# A nanobody against a bacterial cupin domain

A glycine, the one residue with no side chain, lay in a strand of this binding site, with a valine and a leucine nearby and acidic residues around the margins. The site belonged to a bacterial cupin type-2 domain-containing protein, and the binder was a nanobody. All structures and binding effects described here were model predictions, and experiments might show otherwise.

Target: MDVTNYFPGDEMNLIDLGDGIKRKVTAYSDNLMCVEVHFEEGAVGALHSHPHEQITYILSGRFEFNIGGTKKILSAGDSTYKQPNIEHGAVCLEPGVLLDIFTPSRADFL

Starting nanobody: QVQLVESGGGSVQAGGSLRLSCAASGYISSSDVMAWFRQAPGKGDERVAVIVTGFDYINYADSVKGRFTISQDNAKNTVYLQMNSLKPEDTALYYCASSKGSRSKKRIENWGQGTQVTVSS

Numbering runs sequentially along each chain rather than by an antibody scheme. Target residues are labelled as such, and all others belong to the nanobody.

At the start, F55 in CDR2 lay against the glycine, target G89, and against target L47, E64, N66, A90 and V91. Around it, V52 touched target V44, the G54 backbone hydrogen-bonded to target N66, D56 formed a salt bridge with target K71, and Y57 rested on target G42 and V91. In CDR1, S31 hydrogen-bonded to the backbone of target L47. In CDR3, R103 sat near a like charge, target R23. Each round altered the incumbent, the best design up to that point.

## Round 1: S30R and D32E

With S30R and D32E, predicted binding improved. In CDR1, S30 had made no lasting contact, whereas the long, positive R30 formed a salt bridge with target E87. Position 32 engaged the target as neither aspartate nor glutamate. The new charge pair was a plausible cause, though it was not tested alone, and CDR3 also gained contacts with target D19 and E41. Both changes were kept.

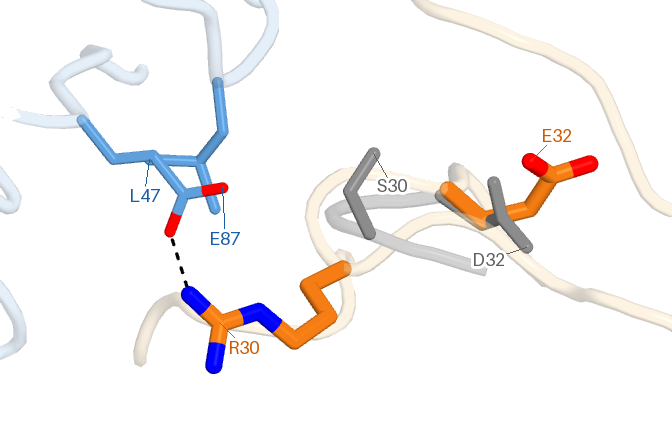
S30R and D32E near target L47 and E87, with old side chains gray, new ones orange and target residues blue. In every panel, a dashed line is a polar contact in that particular model; the discussion ignores those that don't recur across predictions.

## Round 2: S31P and Y57I

From what the model said, S31P and Y57I likely diminished binding greatly. S31 had touched target A46 and L47, while Y57 had lain on target E41, G42 and V91 and hydrogen-bonded to the glutamate. Proline constrains a loop and isoleucine lacks tyrosine's ring and hydroxyl, but the variant could not be placed reliably, so either might have been responsible.

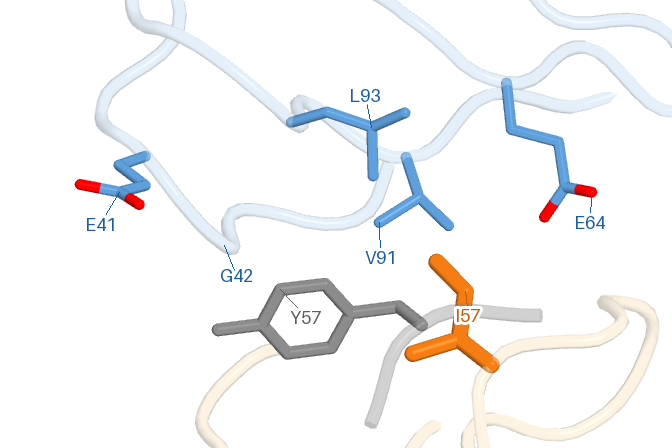
Y57I with target E41, G42, E64, V91 and L93.

## Round 3: R30K and F55Y

With R30K and F55Y, predicted binding came out weaker than for the incumbent. Lysine preserved the charge that had paired with target E87, and tyrosine preserved the ring on target G89. An added hydroxyl may have suited that close-fitting patch poorly, or lysine may have bridged less well. The modelled complex was too uncertain to decide.

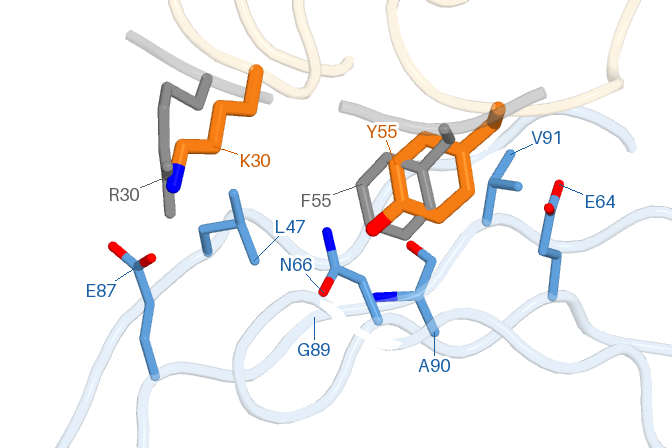
F55Y and R30K with target L47, E64, N66, E87, G89, A90 and V91.

## Round 4: S104N and R107Y

According to the prediction, S104N and R107Y made the binder better at holding the target. In CDR3, R107 had lain on target G18 and D19, forming a salt bridge with the latter. Y107 instead covered target D19 and G20 and hydrogen-bonded to target E40, which N104 grazed where serine had made no stable contact.

Elsewhere, G101 gained a backbone-to-backbone hydrogen bond with target V44, V52 reached target V91, and Y57 exchanged its contacts with target E41 for a backbone hydrogen bond to target E64. Together these gains apparently outweighed the lost salt bridge. Both changes were carried forward.

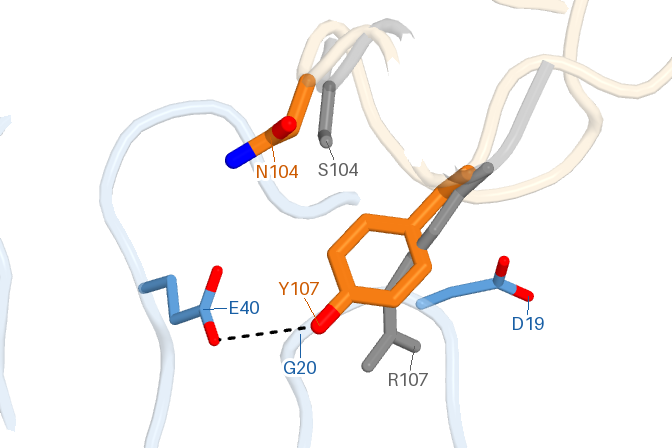
R107Y and S104N with target D19, G20 and E40, the old binder laid onto the new pose.

## Round 5: R103T

With R103T alone, predicted binding improved greatly. Arginine had rested on target E41 and G42, forming a salt bridge with the first and a backbone-to-backbone hydrogen bond with the second. Threonine gave up the glutamate but kept both the packing and the bond at target G42. Contacts alone did not explain the gain, although a short, β-branched residue may have steadied the extended backbone used in such pairing. T103 joined the incumbent.

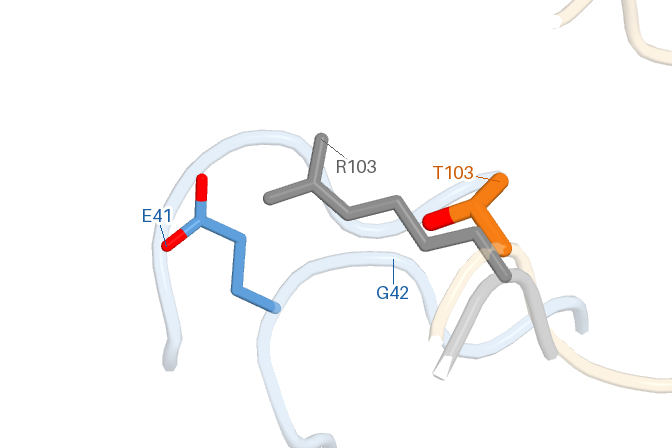
R103T beside target E41 and G42.

## Round 6: Y57Q and S102K

The model suggested that Y57Q and S102K sharply diminished binding. Y57 had covered target V91 and L93, whereas glutamine lay on target E64 and L93, hydrogen-bonding to the glutamate. K102 traded serine's packing on target D19 for a salt bridge with target E40. Meanwhile G101 and T103 lost their backbone bonds to the target, a loss the new charge pair apparently could not offset.

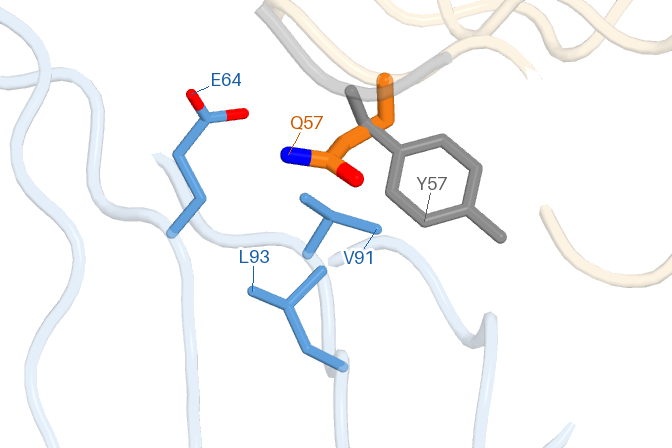
Y57Q with target E64, V91 and L93.

## Round 7: G54R and F55V

With G54R and F55V, modelled binding came out far weaker than for the incumbent. R54 only brushed target L47, and the backbone bond to target N66 passed to position 55. Valine retained packing on just target L47 and G89, probably being too small to replace the ring. R30 and S31 also lost their grip on target E87 and L47.

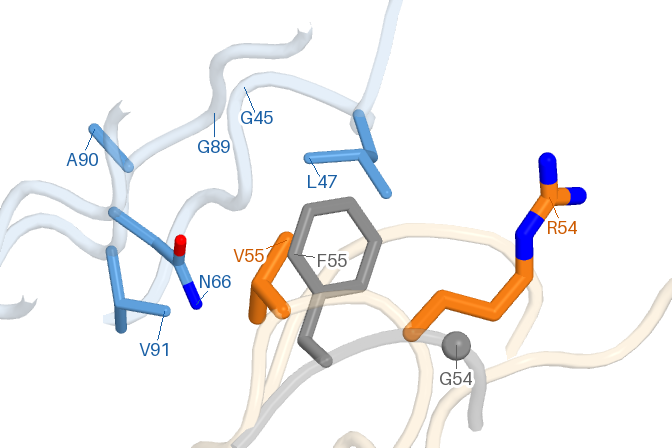
F55V and G54R with target G45, L47, N66, G89, A90 and V91, the old binder laid onto the new pose.

## Round 8: S31T and G101D

According to the prediction, S31T and G101D left the binder much worse at holding the target. S31 had fitted against target L47, and G101 had paired with the backbone of target V44. Both changes added bulk at close contacts, and one brought negative charge toward an acidic region. With no dependable structure, these remained only possible explanations.

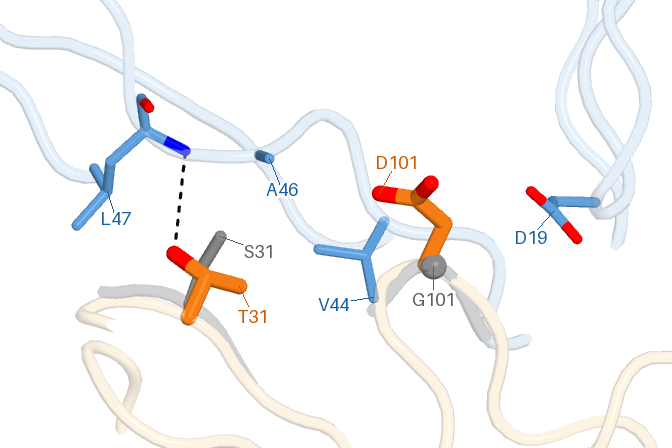
G101D and S31T with target D19, V44, A46 and L47.

## Round 9: F55D and Y107P

With F55D and Y107P, predicted binding weakened severely. Two aromatic contacts were removed at once, one around target G89 and one over target D19 and G20. Aspartate would put a charge on a largely nonpolar patch beside target E64, and proline could not reproduce the hydrogen bond to target E40. The model settled on no clear arrangement.

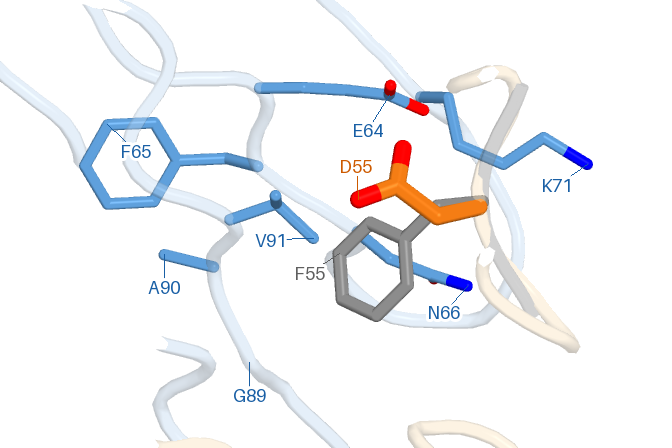
F55D with target E64, F65, N66, K71, G89, A90 and V91, the variant laid onto the earlier design's pose.

## Round 10: G54A and K106S

From what the model said, G54A and K106S likely cost a great deal of binding. A54 kept the backbone bond to target N66 and added packing on target L47. However, S31 no longer packed on that leucine, and V52 left target V44 and V91, suggesting that even a methyl group displaced neighbours. In CDR3, S106 lost lysine's faint contact with target E40.

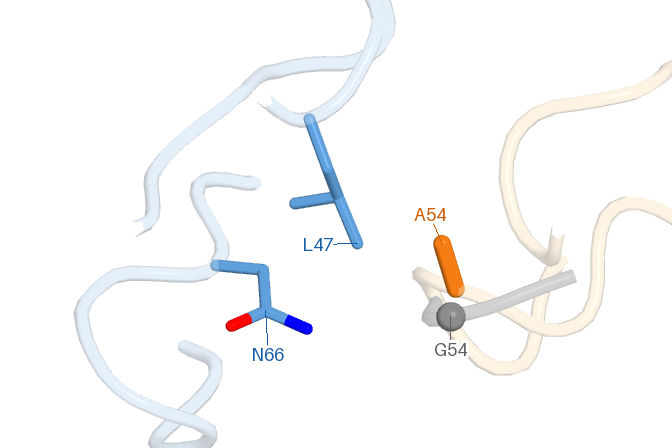
G54A between target L47 and N66.

## Round 11: G54F and Y57F

With G54F and Y57F, computed binding came out well below the incumbent's. F54 hardly met target L47 and lacked glycine's bond to target N66. F57 still covered target V91 and L93 but lost the backbone bond to target E64. Since both missing bonds involved the nanobody's main chain, the CDR2 loop may have sat differently.

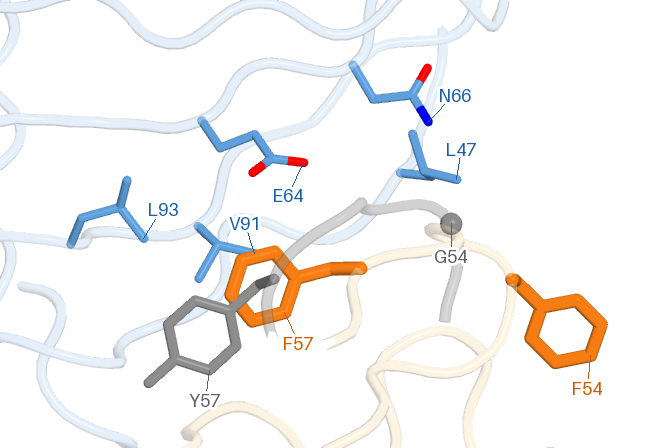
Y57F and G54F with target L47, E64, N66, V91 and L93.

## Round 12: S31Q and Y107S

The prediction was that S31Q and Y107S made the binder far worse at holding the target. Q31 preserved serine's contacts with target L47 and added target A46. S107 only skimmed target D19, forfeiting the ring's packing and its hydrogen bond to target E40. Y57 and T103 also lost backbone bonds. The missing tyrosine seemed the likelier cause, though it was not isolated.

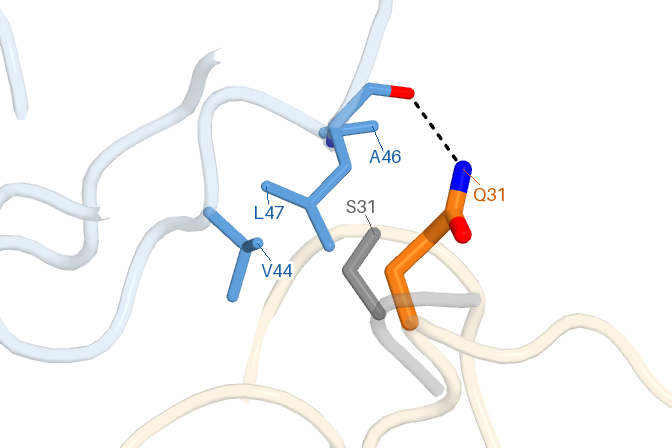
S31Q with target V44, A46 and L47.

## Round 13: F55M and S102I

With F55M and S102I, predicted binding fell steeply. Methionine offered a flexible hydrophobic chain in place of the flat ring on target G89, while isoleucine put a bulky nonpolar group where serine had met target D19. Either could have been a poor match, but no trustworthy pose emerged to show which.

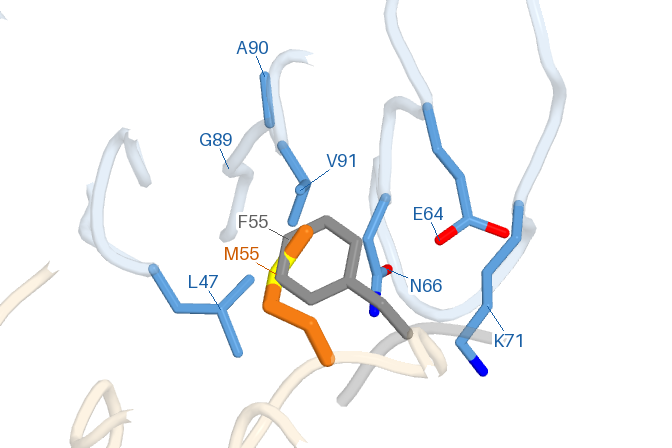
F55M with target L47, E64, N66, K71, G89, A90 and V91.

## Round 14: S31Y and T103N

By the model's account, S31Y and T103N likely diminished binding by a wide margin. Y31 lay on target A46, without serine's packing or hydrogen bond at target L47. N103 made only glancing contact with target E41 and G42 and lost threonine's backbone pairing. Each change thus gave up a hydrogen bond to the target's main chain, and both may have contributed.

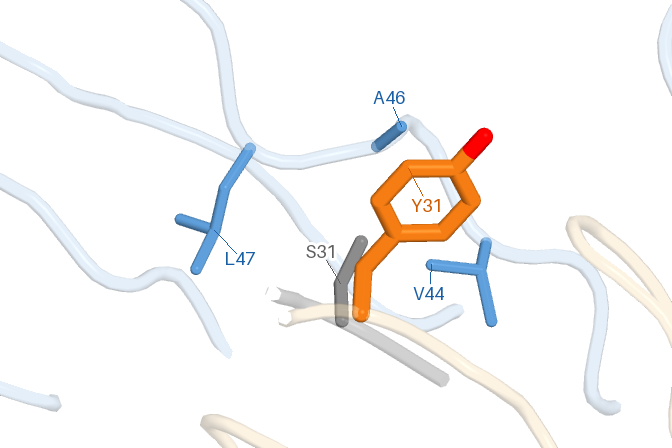
S31Y with target V44, A46 and L47.

## Round 15: V33I and F55G

With V33I and F55G, predicted binding came out much weaker than for the incumbent. In CDR1, isoleucine packed against target V44, which valine had only grazed. G55, however, lost all the ring's packing and merely brushed target K71. The nanobody shifted, and R30 and S31 lost their contacts, consistent with F55 serving as an anchor.

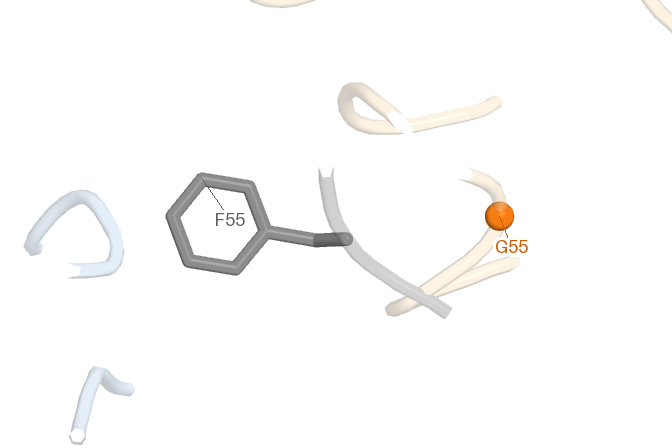
F55G, the old binder laid onto the new pose, with no target residue close enough to draw.

## Round 16: F55S and T103G

According to the prediction, F55S and T103G greatly loosened the binder's hold on the target. Serine was presumably too small and polar to cover the patch around target G89, and glycine may have freed the backbone that had paired with target G42. The structure was too doubtful to check either idea.

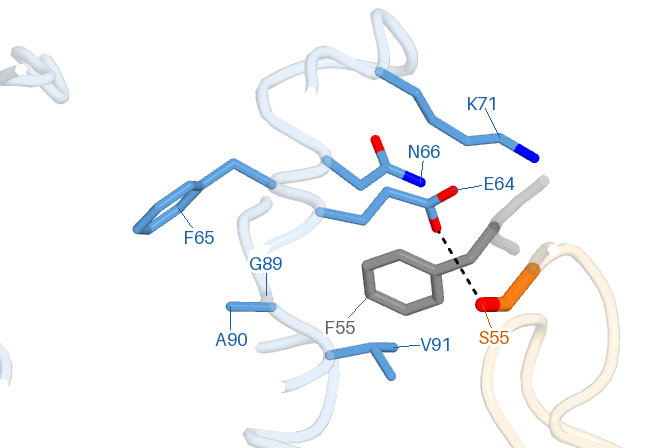
F55S with target E64, F65, N66, K71, G89, A90 and V91.

## Round 17: G54T

With G54T alone, predicted binding weakened greatly. Like alanine, threonine kept the bond to target N66 and pressed on target L47, while S31 lost its packing on that leucine and V52 left target V44 and V91. Every replacement of G54 had now accompanied a large predicted loss, suggesting that the loop needed glycine's small size or backbone freedom.

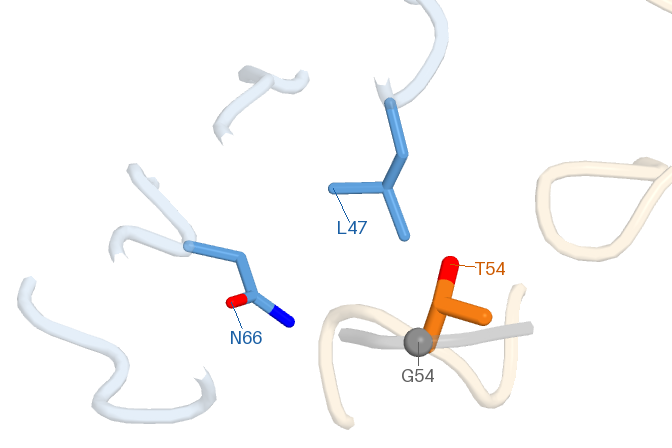
G54T between target L47 and N66.

## Round 18: E32D and T103R

From what the model said, E32D and T103R, both returns to starting residues, likely reduced binding sharply. Position 32 still made no lasting contact. R103 hydrogen-bonded to the backbone of target E41 and G42, but threonine's backbone-to-backbone bond was gone. The pose moved, and G101 lost its pairing with target V44. This agreed with the preference for threonine in round 5.

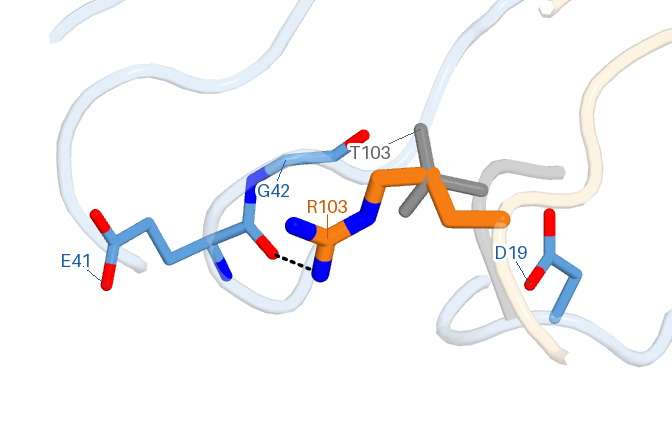
T103R with target D19, E41 and G42, the old binder laid onto the new pose.

## Round 19: F55N

With F55N alone, modelled binding came out weaker than for the incumbent. Asparagine replaced the ring's broad packing with hydrogen bonds to the backbone of target G45 and L47, and its own backbone bonded to target N66. The nanobody's framework R47 gained a salt bridge with target E41, but R30 and S31 lost their contacts. The polar gains apparently compensated only in part.

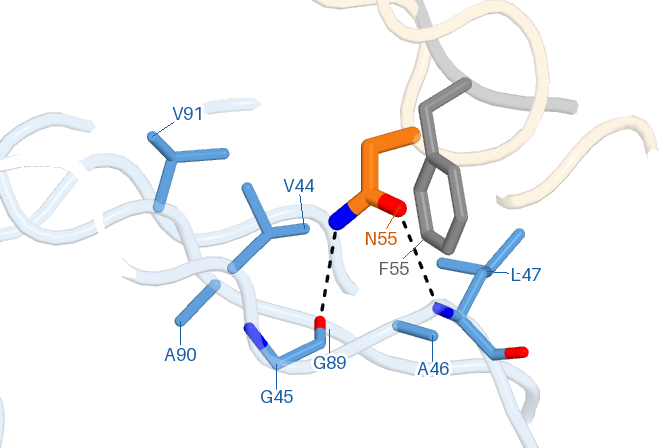
F55N with target V44, G45, A46, L47, G89, A90 and V91, the old binder laid onto the new pose.

## The resulting design

The best design was the incumbent from round 5, carrying S30R, D32E, R103T, S104N and R107Y. It was predicted to bind far better than the starting nanobody, and its interface was modelled with confidence.

Final nanobody: QVQLVESGGGSVQAGGSLRLSCAASGYISRSEVMAWFRQAPGKGDERVAVIVTGFDYINYADSVKGRFTISQDNAKNTVYLQMNSLKPEDTALYYCASSKGSTNKKYIENWGQGTQVTVSS

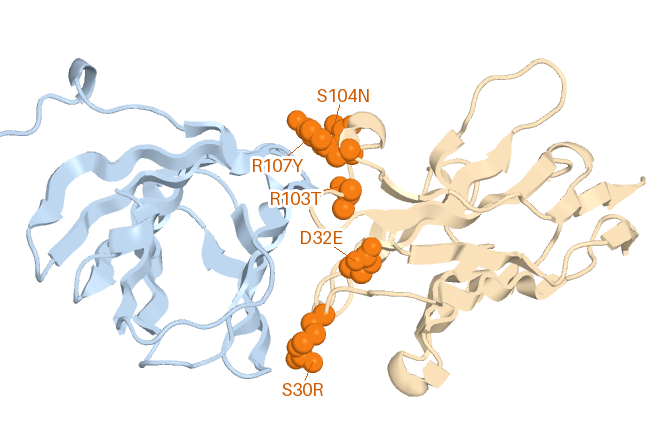
The whole final complex, with the target pale blue, the binder pale orange and side chains that differ from the start as orange spheres.

## What this target wants from a binder

The predictions favored a CDR2 built around phenylalanine at 55, covering target G89 and its neighbours, with glycine at 54. Single changes supported both preferences. Beside them, V52 and Y57 supplied nonpolar contact with target V44, V91 and L93, and D56 paired with target K71.

In CDR3, they favored backbone pairing from G101 and T103 to target V44 and G42, with threonine clearly preferred to arginine at 103. The best design also had a small serine at 102 and a tyrosine at 107 spanning target D19, G20 and E40. In CDR1, it had arginine at 30 for target E87 and serine at 31 for target L47. Apart from position 103, these CDR1 and CDR3 preferences rested on paired changes and were less certain.

The predictions argued against adding a side chain at 54, replacing the phenylalanine at 55, or disturbing the backbone pairing of CDR3. Extra salt bridges were no guarantee of progress on this acidic target, and the largest predicted gain came from a change that gave one up.